The target is a pentatricopeptide repeat-containing protein from Solanoideae.

Target sequence: MLKTFFSEMVNLNIYPVVRTFNIVIDRLCKEGKVEDAEEVMKHMVGKGVEPDIITYNTIMDGYCFCGQREIARIVFDSMINKKIEPDIISYNILINGYCKEKKVDEAMQLFCEISHKGSKPNIVTYTTILQGLFEVGRIDDAKNFFDQMLSTGPTPDLYTHGTIINGYFKYGLVEEARKNLVQARMPRNGFSFVYRNSTNGFPLLRVRSSLPLLHSGTVLFGFSIYPRMIARVDSEE

Starting nanobody, numbered sequentially along the chain: QVQLVESGGGLVQAGGSLRLSCAASGFEGGLQNAAWYRQAPGKEREWVAAIVELLGVIKYADSVKGRFTISRDNAKNTVYLQMNSLKPEDTAVYYCYVSSRGQYWGQGTQVTVSA

The two are predicted to dock like this:
Amino acid sequence: MLKTFFSEMVNLNIYPVVRTFNIVIDRLCKEGKVEDAEEVMKHMVGKGVEPDIITYNTIMDGYCFCGQREIARIVFDSMINKKIEPDIISYNILINGYCKEKKVDEAMQLFCEISHKGSKPNIVTYTTILQGLFEVGRIDDAKNFFDQMLSTGPTPDLYTHGTIINGYFKYGLVEEARKNLVQARMPRNGFSFVYRNSTNGFPLLRVRSSLPLLHSGTVLFGFSIYPRMIARVDSEE
Amino acid sequence: QVQLVESGGGLVQAGGSLRLSCAASGFEGGLQNAAWYRQAPGKEREWVAAIVELLGVIKYADSVKGRFTISRDNAKNTVYLQMNSLKPEDTAVYYCYVSSRGQYWGQGTQVTVSA
């Protein structure tokens, strides 16, 4: 099917470039078809189109989504051998992968590595780790990490506050959630918080916005909330 | 549908060798990625070795480098782990992992290394 698609493009004098392949790889990864995305990437190389950092980040995210985080780590480590320096998106993909497996200590090691390489963790990095800490019930660690974010990190946004509030509600810490809601006061710009029950009996906070957003309840704050991916999903509706 | 059956585990003295096999049945198309994991009593499952076809590479955990070798036989649809110079800390249940239009795990085989 995919080989026929690319052959037909060439027959129409449409020659695929890196972006063409990256779009297909991303679609396949989001459908959980990472093995098909691998075949597209092999085809890409066979046609002399060199994978770029977006290609590697996209396939890494696909591996993490399919529960193959260690293979995503091998891809990450191999980028250096191919003279492609991992970026903050690469780190965030692995951090999210570790957090989904409840391996928050390993995610924290990657967080520290970002700083040692002279890069700066971003709001996605912090929010992903906060969510991971709440998922494993490390509430005091989450509080301490959020304090670190406030003092030396990026300014929390709506998603960061939503993550913390939902984390507090998950463990019945209603007063803590109320305090954070007051501190999370947003400018009047179309954002709001809407409470609803989750499937586990605790309220689930939904963010209402005039901007396109991924569905609430997803634990993937990193790569999936970047404008490029969000815009493509919305444009297909 | 792919099924994975591990074999070759057992009891061995320190310094000895074992070869684990993981036979895939119901397999269509080529093996894409293959790996071995292990889980010692009271510990989390950890990665041991992998064949990553996309990159054409084979990788090992630091704890087994130079002692273990992962390989595969495509004609037999079988993945192997040759384990040499075994240590008591290698004692674990070893799990085969294969990707081939999906992700598949074996049931595990016990390896016990006596001092």

All the structures and binding effects described here are computed, and none has been measured.

The first change is L55K, in the binder's CDR2, and the resulting variant is predicted to bind far more loosely than the starting design. The leucine rests against I74 and V75 on a target helix, whereas the lysine variant cannot be placed reliably on the target. The likely trouble is that lysine brings a charge to a hydrophobic patch, where shedding its water would be costly.

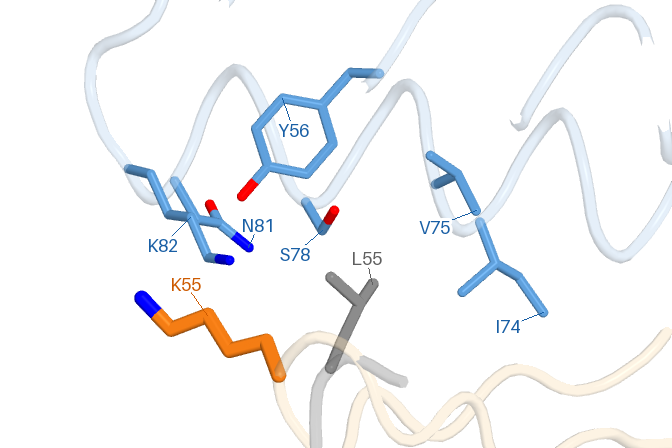
Close-up of L55K, with the old side chain in gray, the new one in orange and target residues, including I74, V75 and S78, in blue. Throughout, dashed lines are the polar contacts of just the one model drawn; the discussion ignores those that don't recur across predictions.

Honestly, the V57I variant, also in CDR2, looks like a large step backward in predicted binding. V57 only grazes the target's I74, yet adding a single methyl group leaves the complex without a well-defined arrangement. The loop may have little room to spare, but so slight a contact does not explain the size of the loss.

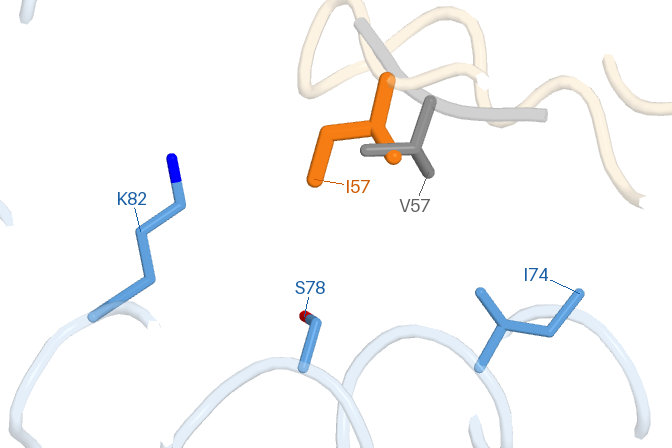
V57I is shown with target residues I74, S78 and K82.

For this binder, L55F is predicted to hinder binding severely. Phenylalanine keeps the position hydrophobic, but the leucine's fit against target I74 and V75 gives way to an uncertain placement of the whole binder. Taken with the lysine result, this suggests that the site cares about shape as well as polarity, and that a rigid ring substitutes poorly for a branched aliphatic chain.

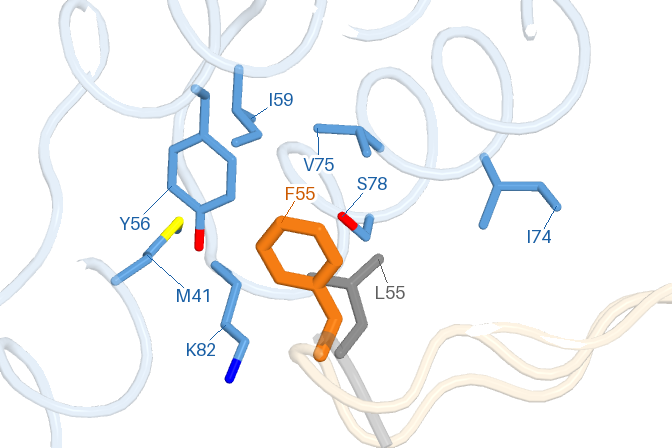
L55F is shown among target residues including M41, I59, I74 and V75.

Next comes G102R, in CDR3, which is computed to give a looser binder than the running best, still the starting design. The glycine just brushes the target's E35. An arginine might in principle pair with that acid, but no dependable binding geometry emerges. Glycine allows backbone angles that other residues disfavor, and the loop may need that freedom.

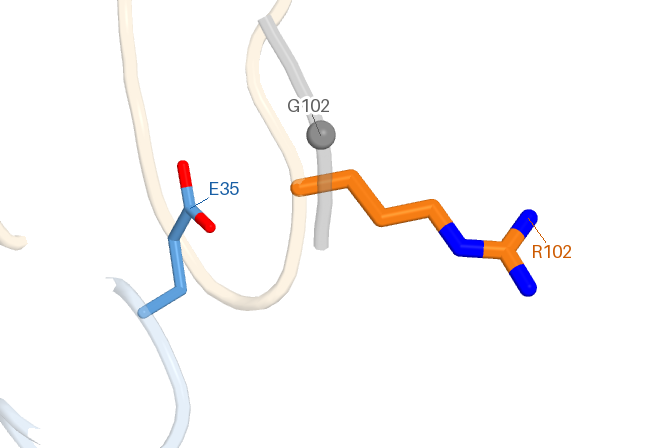
G102R is shown beside the target's E35.

The N33Y variant, in CDR1, looks like a major setback in the predictions. N33 donates or accepts hydrogen bonds through a compact amide, and here it bonds to target E38 while lying against I71. With tyrosine, the binder has no convincing position on the target. A large aromatic ring probably cannot fit this spot and preserve the polar contact.

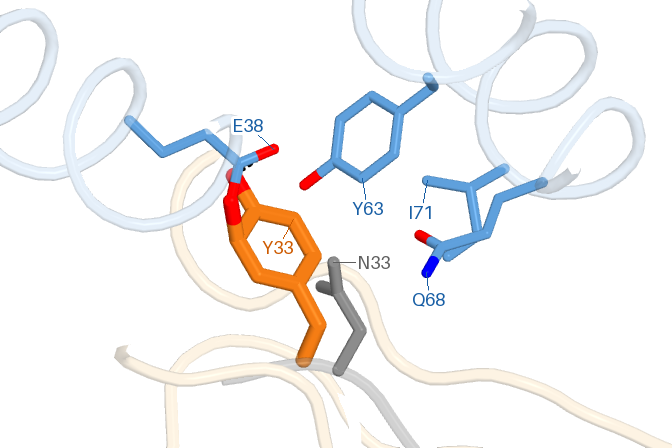
N33Y is shown with target residues E38, Y63, Q68 and I71.

Back in CDR3, G102I is expected to weaken binding sharply. Where the glycine makes a glancing contact with target E35, isoleucine leaves no trustworthy complex to inspect. A charged and a hydrophobic replacement have now both lost ground, which points toward the value of glycine itself. Isoleucine, branched close to the backbone, would be especially restrictive in a tight turn.

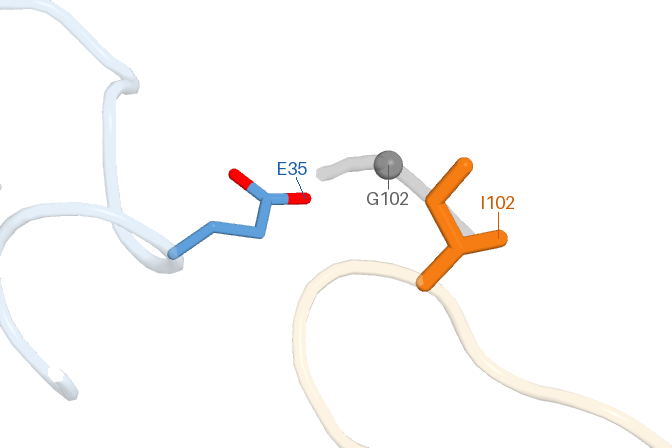
G102I is shown beside the target's E35.

The change under evaluation now is Y97F, in CDR3, and the result is predicted to bind much more tightly than the running best. The tyrosine both leans on target Q68 and hydrogen-bonds to it, while phenylalanine keeps the packing and gives up the bond. The contacts alone do not explain the gain. One possibility is that partly burying the hydroxyl costs more than its hydrogen bond repays. Y97F is carried forward.

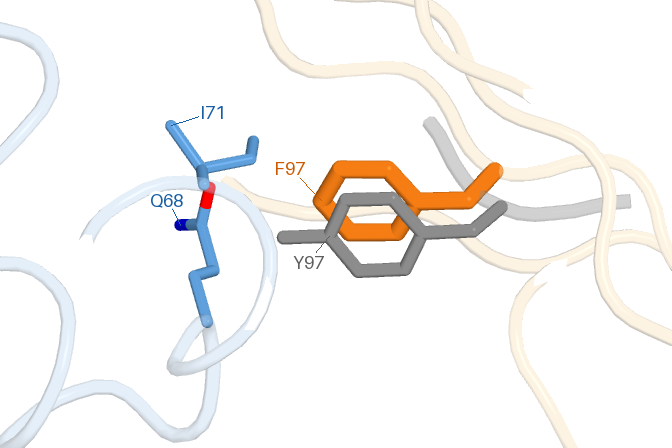
Y97F is shown with target residues Q68 and I71.

Tried again on the Y97F background, L55F looks like a big step backward in modelled affinity. As before, leucine sits against target I74 and V75, and the phenylalanine variant finds no clear way to dock. The improvement in CDR3 apparently does nothing to make this part of CDR2 more tolerant of a ring.

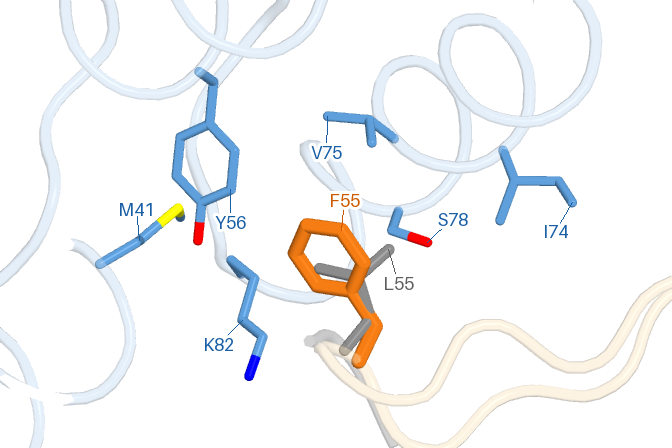
L55F is shown among target residues including M41, Y56, I74 and V75.

For this binder, S99D in CDR3 greatly hinders predicted binding. The small, neutral serine lies directly against the target's E35, and with aspartate the binding geometry becomes uncertain. Charge repulsion is the natural inference, since the change puts a carboxylate next to E35, with the target's E38 also nearby.

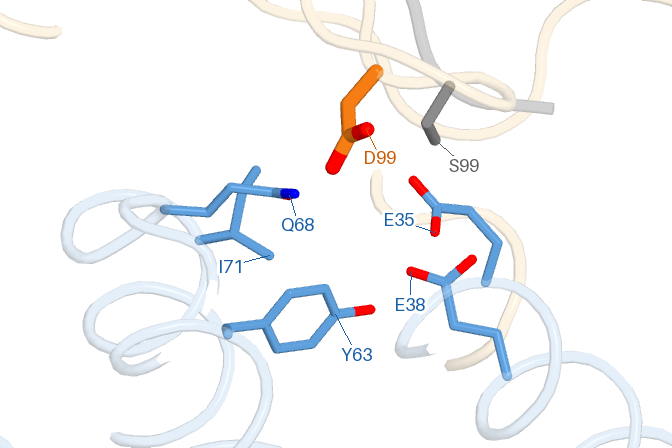
S99D is shown with target residues including E35, E38 and Q68.

With Q32K, in CDR1, the nanobody is predicted to be a tighter binder than the running best. The glutamine lies against target E35 and hydrogen-bonds to its backbone and to E38. Lysine trades these contacts for a salt bridge to target E39, and elsewhere the binder's framework residue W47 loses touch with target I74. A positive charge plausibly suits this acidic helix well enough to cover those losses. The running best becomes Q32K/Y97F.

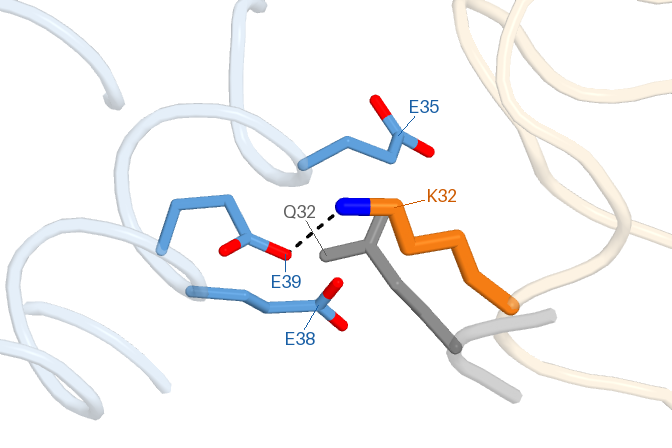
Q32K is shown with target residues E35, E38 and E39.

Frankly, the S100L variant, in CDR3, looks like a heavy loss in computed binding. S100 has only a marginal contact with target E35, but the leucine variant cannot be positioned with any confidence. A bulky hydrophobic group may be unwelcome beside this acidic surface, or it may disturb the loop; the contacts cannot tell us which.

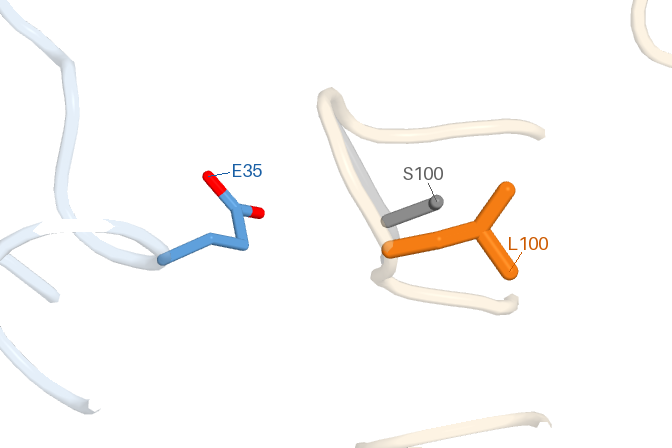
S100L is shown beside the target's E35.

Returning to CDR1, K32S is predicted to help binding. The lysine's salt bridge to target E39 goes, and serine hydrogen-bonds to E38, a partner of the original glutamine. Positive charge is therefore not essential here. A short side chain may make its polar contact with less loss of flexibility than either lysine or glutamine, which would fit serine coming out ahead of both. Serine is kept, making the running best Q32S/Y97F relative to the start.

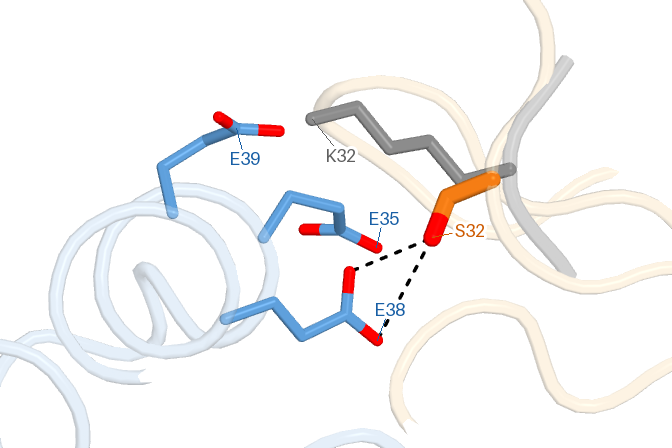
K32S is shown with target residues E35, E38 and E39.

At the neighboring position the change is N33V, and the variant is modelled as a far looser binder than the running best. In this background N33 hydrogen-bonds to both E38 and Q68 of the target and touches I71. Valine keeps only the I71 contact. Salt bridges from binder E53 to target K42 and from binder R101 to target D36 also disappear, although binder W47 regains target I74. Since both a small and a large replacement fare badly, the amide's hydrogen bonds seem to be what matters.

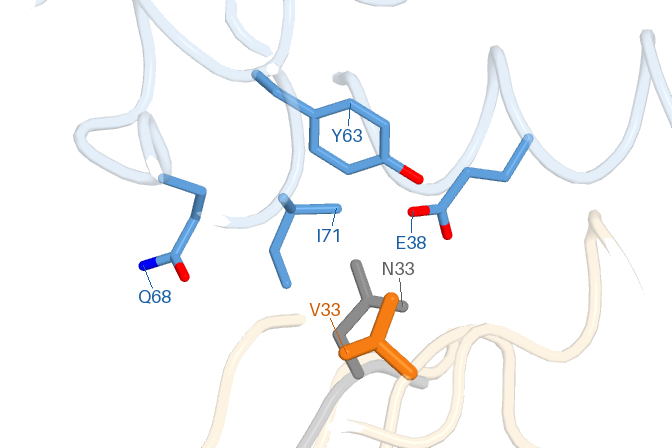
N33V is shown with target residues E38, Y63, Q68 and I71.

Honestly, the L54I variant, in CDR2, looks like a wash in the predictions. Leucine nestles against target E38, M41 and I59, and isoleucine keeps these while also reaching Y63. In the binder's framework, Y37 gains packing and a hydrogen bond with target E70, and W47 meets target I74. The site seems to accept either isomer, but the added contacts bring no clear benefit, so leucine stays.

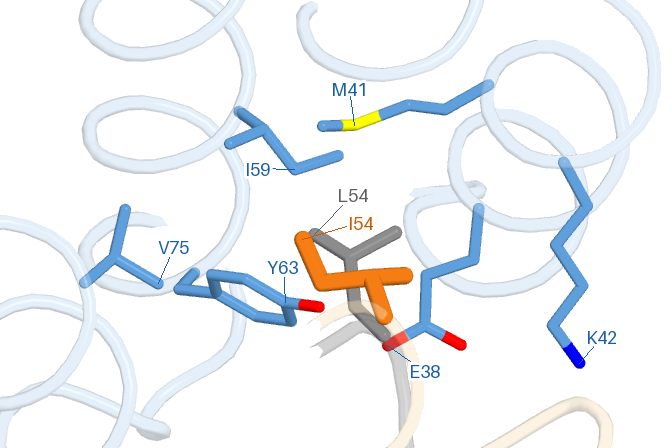
L54I is shown among target residues including E38, M41, I59 and Y63.

For this binder, R101M in CDR3 is computed to hinder binding badly. The arginine forms a salt bridge with target D36. Methionine offers a long, flexible chain without the charge, and the variant has no reliably defined complex. That suggests the charge pair helps hold CDR3 against the acidic part of the site.

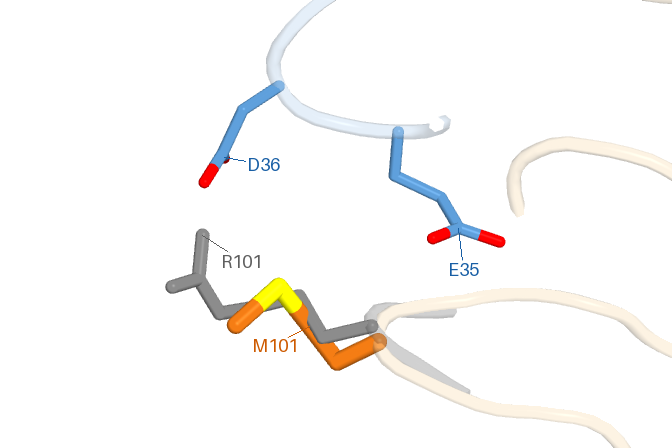
R101M is shown with target residues E35 and D36, with the variant laid onto the earlier design's pose.

The next change is G102L, which yields a much looser predicted binder than the running best. The glycine's faint contact with target E35 is gone, and leucine finds no lasting partner on the target, though binder W47 picks up target I74. So little changes in the contacts that the cause probably lies in the loop's own conformation, consistent with the arginine and isoleucine results.

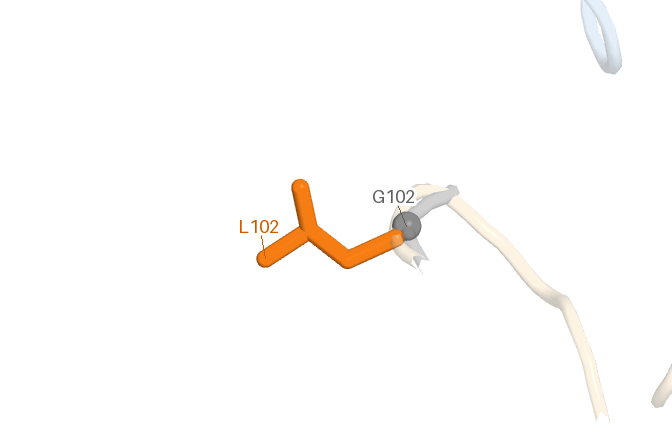
G102L is shown with no target residue close enough to be drawn.

The L54W variant, in CDR2, looks like a large step backward in expected affinity. Tryptophan retains the leucine's contacts with target E38, M41 and I59, adds K42 and Y56, and hydrogen-bonds to Y63. Meanwhile, binder N33 loses its hydrogen bond to target Q68, and binder L55 comes away from target I74. Given that isoleucine is tolerated, the likely problem is bulk, with the indole making its own contacts at the expense of its neighbors' fit.

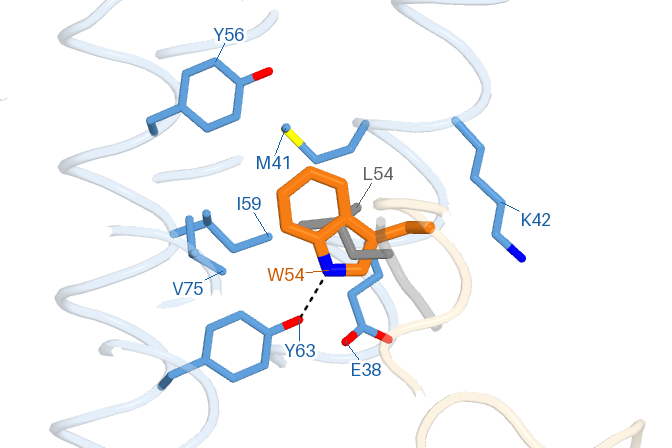
L54W is shown among target residues including M41, K42, Y56, I59 and Y63.

The best design overall is Q32S/Y97F, which has a confidently modelled interface and is predicted to bind far better than the starting nanobody.

Final sequence: QVQLVESGGGLVQAGGSLRLSCAASGFEGGLSNAAWYRQAPGKEREWVAAIVELLGVIKYADSVKGRFTISRDNAKNTVYLQMNSLKPEDTAVYYCFVSSRGQYWGQGTQVTVSA

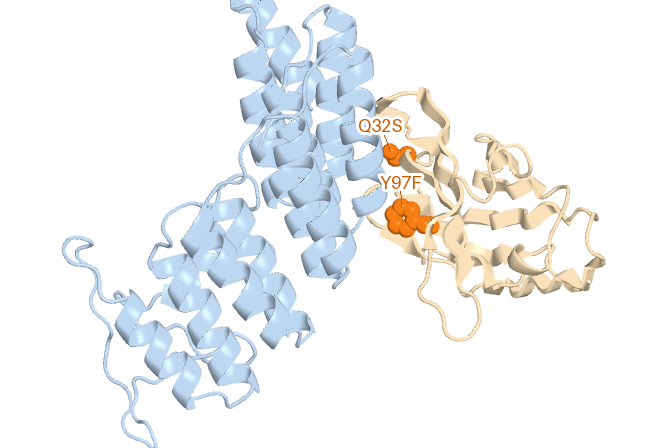
The whole final complex is shown with the target in pale blue, the binder in pale orange and the side chains that differ from the start as orange spheres.

On the target's hydrophobic helical surface, the predictions favor medium-sized aliphatic side chains. Binder position 54 takes leucine or isoleucine against target M41 and I59, and position 55 prefers leucine against I74 and V75. The binder's V52 and K59 also cover target I74, although neither is varied here. At binder position 97, phenylalanine is strongly preferred to tyrosine for packing against target Q68.

Along the acidic stretch from target E35 to E39, the predictions favor compact polar groups and a well-placed positive charge. That means serine at binder position 32 for target E38, asparagine at 33 for E38 and Q68, serines at 99 and 100 beside E35, and arginine at 101 for D36. The salt bridge from binder E53 to target K42 and the hydrogen bond from binder Q103 to target E35 complete the polar network, though neither is tested directly.

The changes to avoid, on these predictions, are aromatic bulk at binder positions 33, 54 and 55, lysine at 55, an acid at 99, and hydrophobic replacements for N33, S100 or R101. The binder's V57 and G102 are also best left alone, even though they hardly touch the target. Predicted binding here seems to depend more on how well each side chain fits than on how many contacts it makes.